Engineer: The target is UPF0102 protein DCR49_06690 from a Delongbacteria bacterium. The surface covered by the binder, a nanobody, joins a strand and its loop to a helical stretch, mixing greasy, aromatic and charged side chains. Both chains are numbered sequentially as shown.

Target sequence: MVTSKTDNKKTGNMGEDIAAQFLEDKGFRIIQRNFRYSTFGEIDIIAKQNEYLVFIEVKTYKTEEFGEPFLLVNRKKQEKIRKLAQIFMLQKKITDIDCRFDVIGIKIGKGDLGNLINHIDNAF

Starting nanobody: QVQLVESGGGLVQPGGSLRLSCAASGFTFSDYDMNWYRQVPGQGLEWVTSILPQGLTIYADSVKGRFTVSRDNPKSTVSLQMNSLKPEDTGVYYCMAELDPDRGLKHWGQGTQVTVSS

Modelled complex:
């Protein structure tokens, strides 16, 4: 049985691109995308807004299952993202900046339909 | 000039413990992340744990709670305390330092064998 991993990755890449553009349109400065540390995990987008260093998890939808529970990040994932943020800041020697963790949900539009974007500041 | 030398491997029964050590030379040890990897039979190279210069430790899920990495910057050594060992922990354990992450420059030791078998 062929998995849909390729389709999911392609959709995820599109969602991340949409999220990055959305953030830039809101005045964020993208610092880095797809920050990884070995096989421990990955942060989708790292950006700066005003005096905040913002770590963003992007969630992309293919269906109408778009709601609050889907946008929640479970505790284990939250812990990984927090640890990855610490690693990023230590590796880049970043100090004296407040951190924030956001979630962006993207529902990709079809044809002439626009994308639906839900941005939750300080999601965790 | 850069050298990493692992030691402390051996044969141990399931549930036992071993302590690995890696002696580093040829670079400013206190400036760099230190890493443990392992080559498990029939698998590729697997990341086990890392410790950053400031002491932050990160573990693979498969070893979290059982393994503890530490470093001694004055002695230029990194250690791996392995407790509650399982047969699946069997493999060759390597110490690694990435001295230029932007260029992907990695230095590896020769490895030390850990065998967990009854």
């Amino acid at each position: 049985m062929v998995t849909s991993k390729t389709d999911n990755k392609k959709t995820g890449n599109m969602g991340e691109d949409i999220a990055a553009q959305f953030l830039e349109d809101k005045g964020f400065r993208i610092i880095q995308r797809n920050f990884r540390y070995s096989t421990f995990g990955e942060i989708d987008i790292i950006a700066k807004q005003n005096e905040y260093l913002v770590f963003i998890e992007v969630k992309t939808y293919k269906t109408e299952e778009f709601g609050e529970p889907f946008l929640l990040v479970n505790r284990k994932k939250q812990e990984k993202i927090r640890k990855l943020a610490q690693i990023f800041m230590l590796q880049k020697k970043i100090t004296d900046i407040d951190c924030r963790f956001d979630v962006i949900g993207i529902k990709i539009g079809k044809g002439d339909l626009g994308n639906l974007i839900n941005h939750i500041d300080n999601a965790f | 000039q850069v050298q990493l030398v692992e030691s402390g491997g051996g044969l141990v029964q399931p549930g036992g413990s071993l302590r690995l050590s890696c002696a580093a030379s040829g670079f400013t040890f206190s400036d760099y992340d230190m890493n443990w990897y392992r080559q498990v039979p029939g698998q590729g190279l697997e990341w086990v744990t890392s410790i950053l210069p400031q002491g932050l430790t990160i573990y693979a899920d498969s070893v979290k709670g059982r393994f503890t990495v530490s470093r001694d910057n004055p002695k230029s050594t990194v250690s791996l305390q392995m407790n509650s060992l399982k047969p699946e922990d069997t493999g060759v354990y390597y110490c690694m330092a990435e001295l230029d992450p932007d260029r992907g420059l990695k230095h590896w030791g020769q490895g030390t064998q850990v065998t967990v078998s009854s």

What does the starting interface look like?

Analyst: All structures and binding outcomes here are computed predictions; nothing was measured. On the target, Tyr37, Ser38, Thr39 and Phe40 form the strand-and-loop side, while Lys83, Gln86, Ile87, Leu90, Gln91 and Lys92 form the helical side. The binder's CDR2 does most of the work. Its Leu52 and Leu56 lie against Ile87 and Leu90, Ile58 bridges both sides, and the backbone of Thr57 hydrogen-bonds to Lys83. In CDR1, the binder's Asp33 hydrogen-bonds to Tyr37.

Engineer: Start in CDR2 with Ile58Val. How does that mutation fare?

Analyst: Computed binding goes up, so this design becomes the parent. Ile58 touches the target's Tyr37, Phe40, Lys83 and Ile87, and Val58 touches the same four. Valine is slightly smaller but still nonpolar, so it suits the same mixed patch. The contacts don't explain why it comes out ahead.

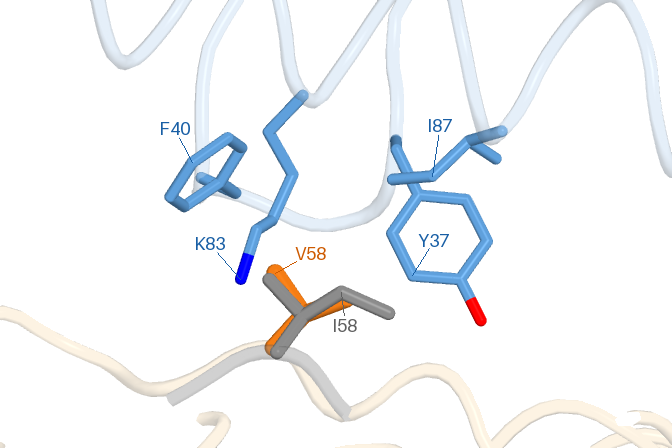
Ile58Val in close-up, with the old side chain gray, the new one orange and the target's Tyr37, Phe40, Lys83 and Ile87 blue. Here and below, any dashes link polar atoms that lie close in one sampled model; the discussion ignores those that don't recur across predictions.

Engineer: Next, a design with three mutations: Asp33Ile + Leu56Phe + Tyr59Leu, one in CDR1 and two in CDR2.

Analyst: It scores below the parent in predicted binding, and the parent stays. Asp33 gives up its hydrogen bond to the target's Tyr37, and Ile33 rests on Leu90 instead. Phe56 keeps Lys83 and Gln86 but loses Ile87 and Leu90, which Leu56 had reached. Residue 59 only grazes Phe40 either way. Asn35 and Ser50 gain hydrogen bonds to Tyr37, yet the design still falls behind. The lost nonpolar contact at position 56 may contribute, though the three changes can't be separated.

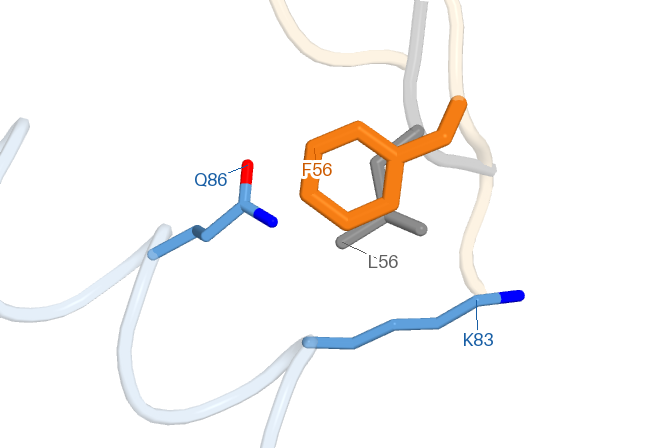
Leu56Phe in close-up, with the old binder laid onto the new pose and the target's Lys83 and Gln86 drawn.

Engineer: What about Asp33Leu + Leu56Met, at two of those same positions?

Analyst: This design outperforms the parent in silico and replaces it. Leu33 trades the aspartate's hydrogen bond for contact with the target's Tyr37, Ile87 and Leu90. Met56 keeps Lys83, Gln86 and Ile87 but lets go of Leu90. Around them, the binder's Asn35 and Ser50 now hydrogen-bond to Tyr37, and Trp47 reaches it too, while Gln54 leaves Leu90. A plausible reason is that a nonpolar side chain at 33 suits the greasy Ile87 and Leu90, but the pair was tested together.

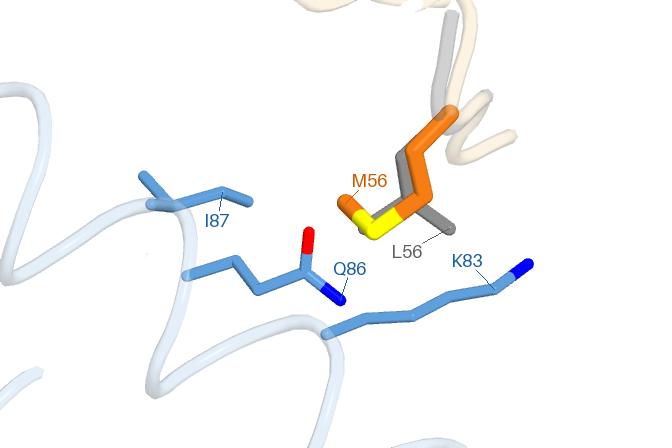
Leu56Met in close-up, with the old binder laid onto the new pose and the target's Lys83, Gln86 and Ile87 drawn.

Engineer: Now Leu33His + Pro101Ser, which pairs CDR1 with CDR3.

Analyst: Predicted binding is far weaker, so the parent is kept. His33 hydrogen-bonds to the target's Tyr37 and touches Gln91, but the leucine's contacts with Ile87 and Leu90 are gone. Pro101 had rested on Gln91; Ser101 has no lasting contact. The binder's Asn35 and Ser50 also lose their hydrogen bonds to Tyr37. Swapping a nonpolar side chain for a more polar one beside Ile87 and Leu90 is a likely part of the cost, with the share due to Pro101Ser unknown.

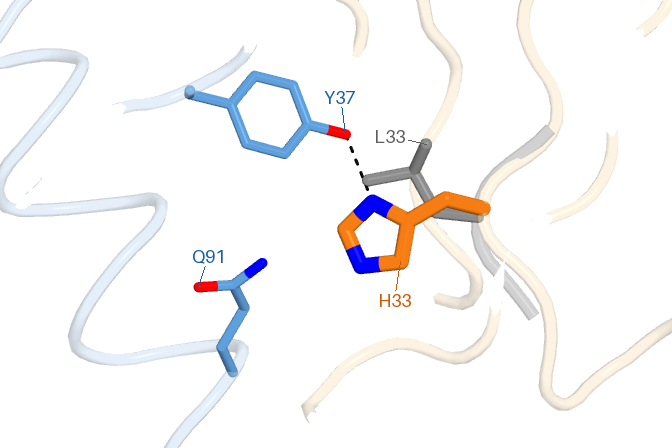
Leu33His in close-up, with the old binder laid onto the new pose and the target's Tyr37 and Gln91 drawn.

Engineer: Take Tyr59Pro alone, at the edge of CDR2.

Analyst: This one is less likely to bind than the parent, by the model, and is not carried forward. Tyr59 makes only slight contact with the target's Phe40, and Pro59 makes only slight contact with Phe40 and Lys83. The visible losses are at neighboring positions: Met56 no longer reaches Ile87, and Val58 no longer reaches Lys83. Proline restricts the backbone, which may disturb those neighbors.

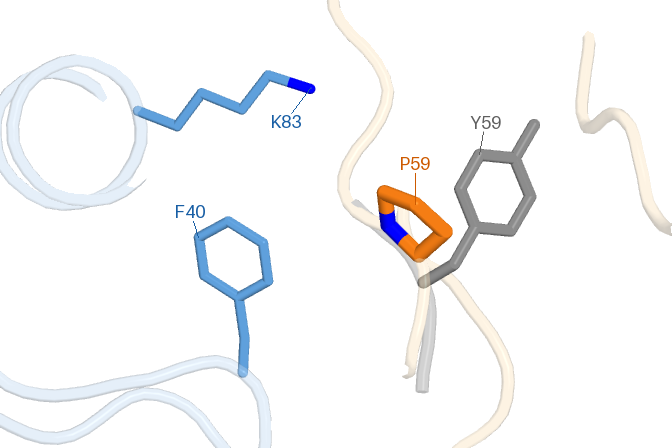
Tyr59Pro in close-up, with the target's Phe40 and Lys83 drawn.

Engineer: And Leu33Gln, again as a single mutation?

Analyst: It underperforms in silico by a wide margin, and the parent remains. Leu33 touches the target's Tyr37, Ile87 and Leu90. With Gln33 the model doesn't settle on a reliable placement, so there are no new contacts to trust. Since nothing else changed, the drop belongs to this swap. Glutamine is polar, and probably a poor match for the nonpolar Ile87 and Leu90.

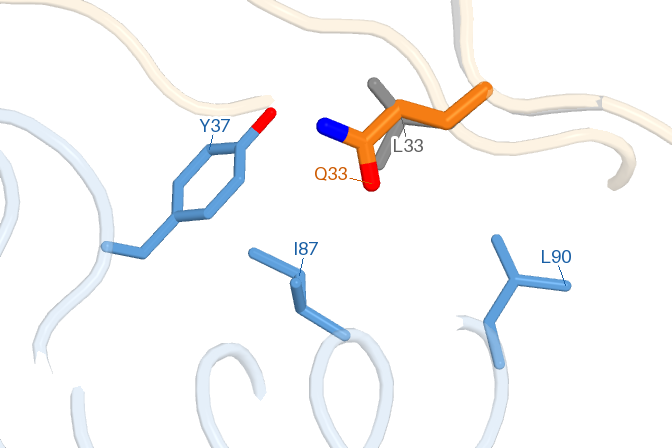
Leu33Gln in close-up, with the variant laid onto the earlier design's pose and the target's Tyr37, Ile87 and Leu90 drawn.

Engineer: Move to Leu52Gln + Pro53Ile, side by side in CDR2.

Analyst: Computed binding goes down sharply, and the parent holds. Leu52 covers the target's Gln86, Ile87 and Leu90, and Pro53 adds contact with Leu90. The changed design has no dependable predicted pose, so what Gln52 and Ile53 would touch is unknown. Putting a polar side chain at 52, over Ile87 and Leu90, is a reasonable suspect. The effect of Pro53Ile can't be isolated.

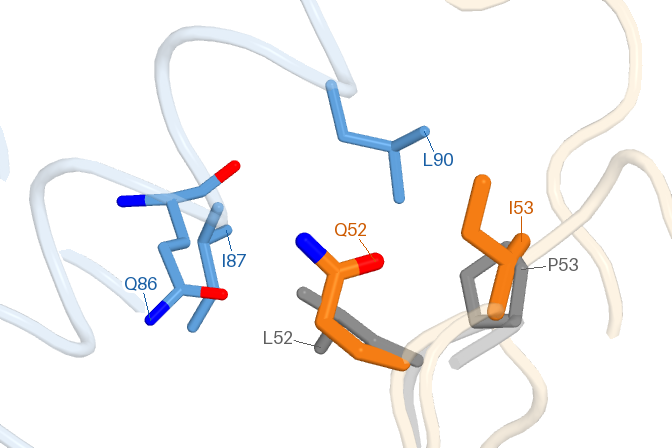
Leu52Gln + Pro53Ile in close-up, with the variant laid onto the earlier design's pose and the target's Gln86, Ile87 and Leu90 drawn.

Engineer: Three CDR2 mutations together: Ser50Thr + Leu52Ile + Val58Ile. The last restores the starting residue.

Analyst: The design is predicted to bind more tightly than the parent, and takes its place. Ile58 touches the target's Tyr37 as well as the Phe40, Lys83 and Ile87 that Val58 held. Other contacts shrink: Thr50 stays against Tyr37 without serine's hydrogen bond, Ile52 keeps only Leu90, and the binder's Trp47 leaves Tyr37. The extra nonpolar reach of Ile58 may help, but the contacts don't settle which mutation matters. Valine scored above isoleucine at 58 earlier, when the surrounding residues were different.

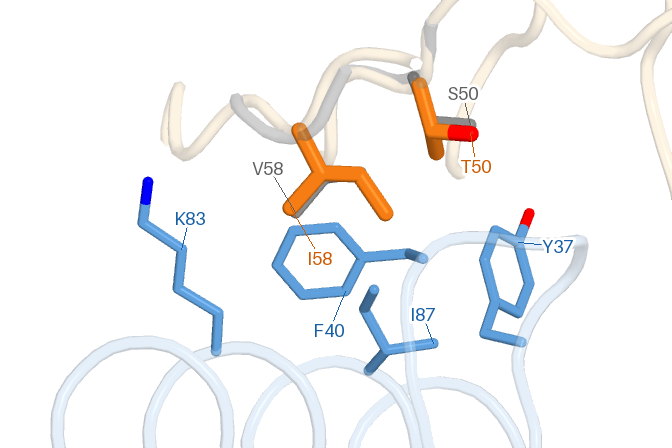
Val58Ile + Ser50Thr in close-up, with the target's Tyr37, Phe40, Lys83 and Ile87 drawn.

Engineer: In CDR3, try Glu98Asp + Gly104Asp.

Analyst: Predicted binding is essentially unchanged, so the parent stays as it is. Glu98 has only a passing contact with the target's Gln91, and Asp98 has none that lasts. Position 104 makes no steady contact before or after. The binder's Leu33 gains a touch on Gln91. With both sites at the margin of the interface, a small effect is unsurprising.

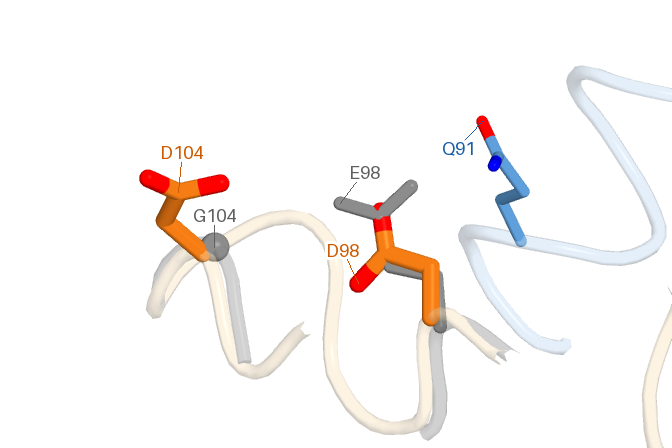
Glu98Asp + Gly104Asp in close-up, with the target's Gln91 drawn.

Engineer: Then Asn35Val + Ile58Gln, one in CDR1 and one in CDR2.

Analyst: It is much less likely to bind than the parent, by the model, and is dropped. In the parent, Asn35 hydrogen-bonds to the target's Tyr37, while Ile58 spans Tyr37, Phe40, Lys83 and Ile87. Neither replacement has a trustworthy modelled position. Valine's side chain cannot hydrogen-bond, and glutamine puts a polar group where a nonpolar one sat, so either change could hurt. The pair doesn't show which does more.

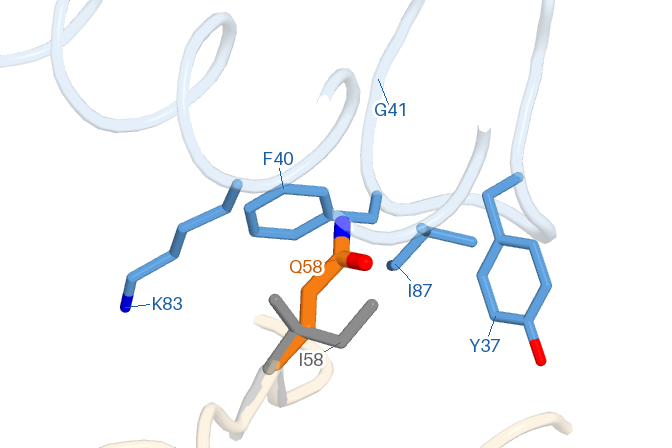
Ile58Gln in close-up, with the variant laid onto the earlier design's pose and the target's Tyr37, Phe40, Gly41, Lys83 and Ile87 drawn.

Engineer: Consider Thr50Gly + Pro53Val + Asp102Gly, across CDR2 and CDR3.

Analyst: The triple scores below the parent in computed binding, which therefore stands. Gly50 has only a faint contact with the target's Tyr37, Val53 swaps Leu90 for a light touch on Gln91, and Gly102 loses the salt bridge that Asp102 makes with Lys92. The whole pose shifts. The binder's Asn35 and Trp47 gain contact with Tyr37, but Leu33 trades Leu90 for Gln91, and Pro101 leaves Gln91. Losing a charge pair and side-chain contact probably costs something, though no single change can be blamed.

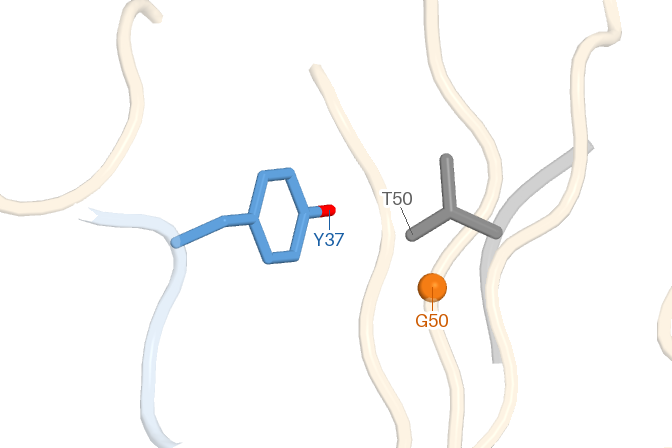
Thr50Gly in close-up, with the target's Tyr37 drawn.

Engineer: Back to position 58, alone: Ile58Phe.

Analyst: Predicted binding is much weaker, and the parent is retained. Phe58 still meets the target's Phe40, Lys83 and Ile87 but loses Tyr37. Nearby, Met56 gives up Ile87, while Thr50 gains a hydrogen bond to Tyr37. The large aromatic ring is probably too bulky for a place that takes isoleucine or valine. This is a clean single-site result: being nonpolar isn't enough here.

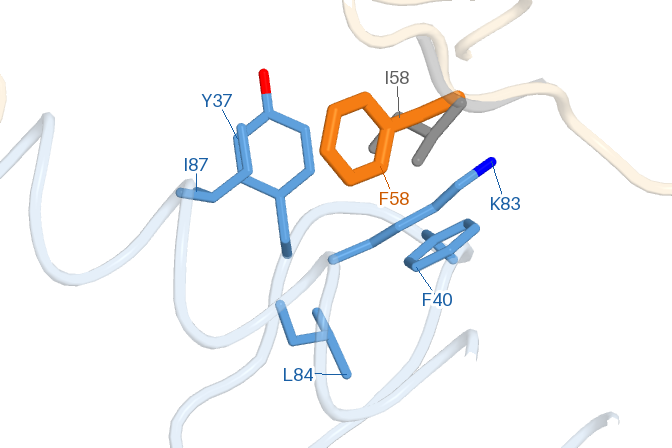
Ile58Phe in close-up, with the target's Tyr37, Phe40, Lys83, Leu84 and Ile87 drawn.

Engineer: Two in CDR1: Leu33Lys + Asn35Gly.

Analyst: In silico the design falls far short of the parent, which stays. Leu33 rests on the target's Tyr37 and Leu90, and Asn35 hydrogen-bonds to Tyr37. No credible pose emerges for the changed pair. Lysine brings a positive charge to a nonpolar contact, and glycine has no side chain to replace asparagine's hydrogen bond. Both are plausible costs, not separable ones.

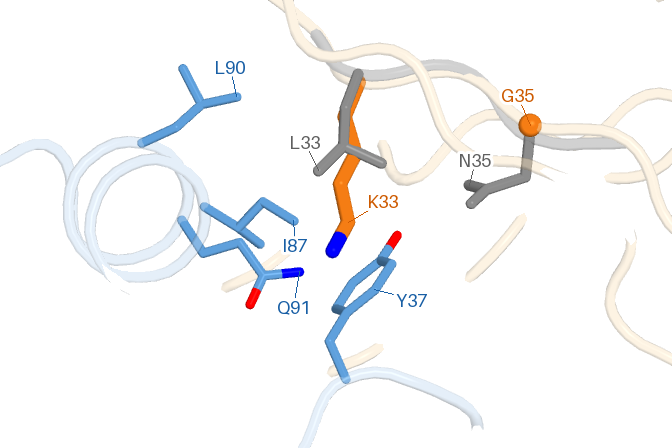
Leu33Lys + Asn35Gly in close-up, with the variant laid onto the earlier design's pose and the target's Tyr37, Ile87, Leu90 and Gln91 drawn.

Engineer: Leu33Asp + Thr50Ser puts the starting residues back at both positions. What happens?

Analyst: Computed binding drops heavily, and the parent is unchanged. Leu33 and Thr50 both lie against the target's Tyr37, and Leu33 also meets Leu90. The model offers no reliable arrangement for Asp33 and Ser50. The negatively charged aspartate can't replace leucine's nonpolar contact, which may matter more now that other residues have changed. The starting design did hold a pose with this pair, so context counts.

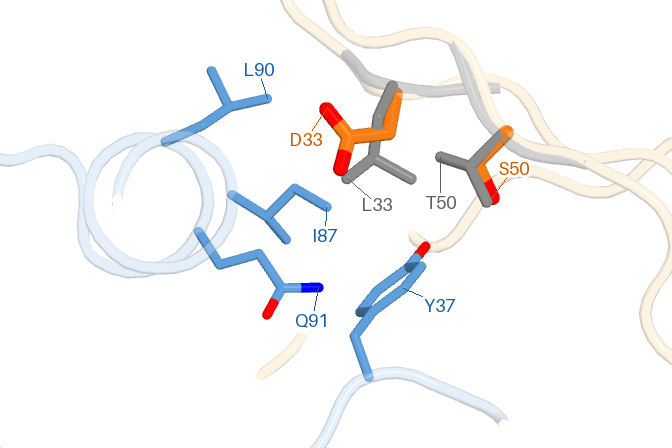
Leu33Asp + Thr50Ser in close-up, with the variant laid onto the earlier design's pose and the target's Tyr37, Ile87, Leu90 and Gln91 drawn.

Engineer: Now Tyr32Glu + Thr50Arg + Tyr59Leu, spanning CDR1 and CDR2.

Analyst: By the model, this design is far less likely to bind, so nothing is carried forward. Of the three original residues, Thr50 has the clearest role, lying against the target's Tyr37. Tyr32 has no steady contact, and Tyr59 only brushes Phe40. The new side chains can't be placed with confidence. Arginine is much larger than threonine and charged, so it may not fit at 50, but the other two changes could also contribute.

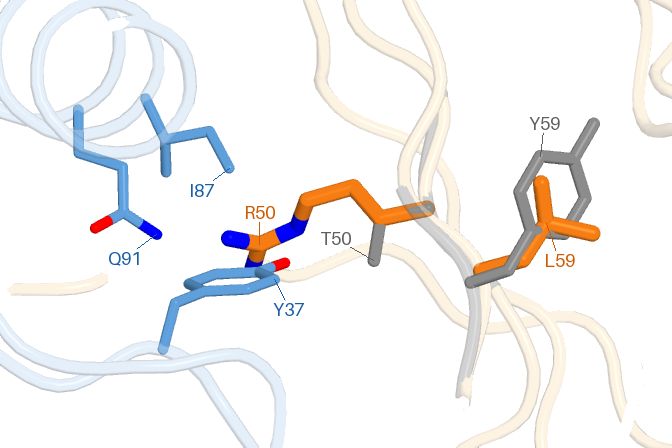
Thr50Arg + Tyr59Leu in close-up, with the variant laid onto the earlier design's pose and the target's Tyr37, Ile87 and Gln91 drawn.

Engineer: One mutation in each CDR: Leu33Thr + Met56Trp + Glu98Gln.

Analyst: It is predicted to bind far more weakly than the parent, which is kept. Leu33 touches the target's Tyr37 and Leu90, Met56 covers Lys83, Gln86 and Ile87, and Glu98 is marginal near Gln91. The model gives no firm placement for the replacements. Threonine is smaller and more polar than leucine, and tryptophan is much bulkier than methionine. Either could disrupt the helical side, and the combination leaves their shares open.

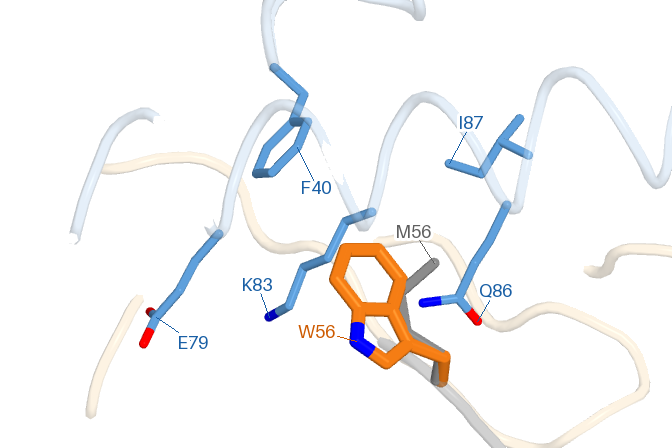
Met56Trp in close-up, with the variant laid onto the earlier design's pose and the target's Phe40, Glu79, Lys83, Gln86 and Ile87 drawn.

Engineer: And Asn35Val + Thr50Met + Asp102Tyr?

Analyst: This design scores far below the parent in predicted binding and is set aside. Val35 loses the hydrogen bond to the target's Tyr37, Met50 moves from Tyr37 to Phe40, and Tyr102 gives up the salt bridge with Lys92 to lie against Phe35. The pose shifts. Ile52 swaps Leu90 for Tyr37, Leu33 also leaves Leu90, and Trp47 leaves Ser38. Met56 gains Leu90 and Asp61 gains a salt bridge with Lys76, evidently without making up the difference. The lost polar and charged pairings are likely costs, but the three changes are entangled.

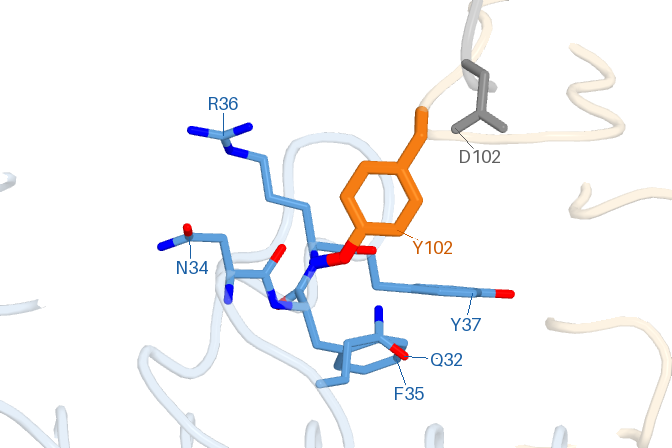
Asp102Tyr in close-up, with the old binder laid onto the new pose and the target's Gln32, Asn34, Phe35, Arg36 and Tyr37 drawn.

Engineer: Which design is best overall, then?

Analyst: The one built by Ser50Thr + Leu52Ile + Val58Ile. Relative to the start it carries Asp33Leu, Ser50Thr, Leu52Ile and Leu56Met, with Ile58 back to its original identity. It is predicted to bind far more tightly than the starting nanobody, through a confidently modelled interface.

Final nanobody: QVQLVESGGGLVQPGGSLRLSCAASGFTFSDYLMNWYRQVPGQGLEWVTTIIPQGMTIYADSVKGRFTVSRDNPKSTVSLQMNSLKPEDTGVYYCMAELDPDRGLKHWGQGTQVTVSS

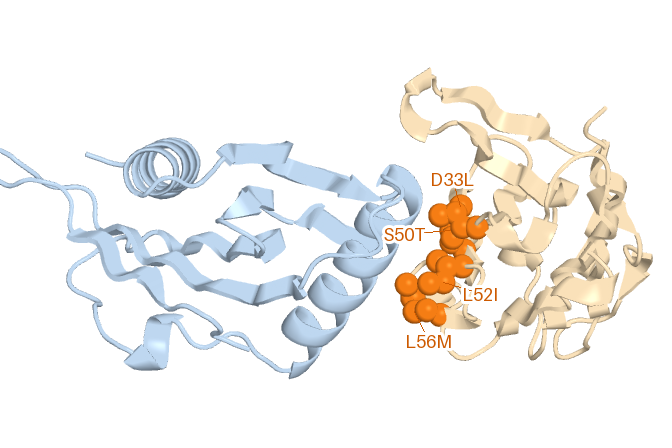
The whole final complex, with the target pale blue, the binder pale orange and the side chains that differ from the start as orange spheres.

Engineer: So what does this target want from a binder?

Analyst: The predictions favor a nonpolar CDR1 and CDR2 surface over the target's Ile87 and Leu90, framed by a few polar contacts. At 33, leucine is the best choice seen. Glutamine fails on its own, and designs with histidine, lysine, aspartate or threonine there also lose to leucine parents, though always alongside other changes. At 52, keep leucine or isoleucine; glutamine appears only in a losing pair. Pro53 also touches Leu90, and no replacement has been tested alone.

At 58, use isoleucine or valine, which can meet both Phe40 and the helical side. Avoid phenylalanine, a clear loss by itself, and be wary of glutamine. At 56, methionine or leucine works, while phenylalanine and tryptophan occur only in losing combinations. Keep position 50 small, with threonine or serine against Tyr37. Proline at 59 is best avoided, even though tyrosine there makes little contact.

For polar contacts, keep Asn35 for its hydrogen bond to Tyr37 and Asp102 for its salt bridge with Lys92; designs lacking either score lower, but never through that change alone. The backbone of Thr57 hydrogen-bonds to Lys83, and Trp47 covers Ser38 and Phe40; neither position has been varied. Positions 98 and 104 look more forgiving, at least to aspartate. Above all, the predictions advise against putting polar or charged side chains over Ile87 and Leu90, or bulky aromatic ones at 58.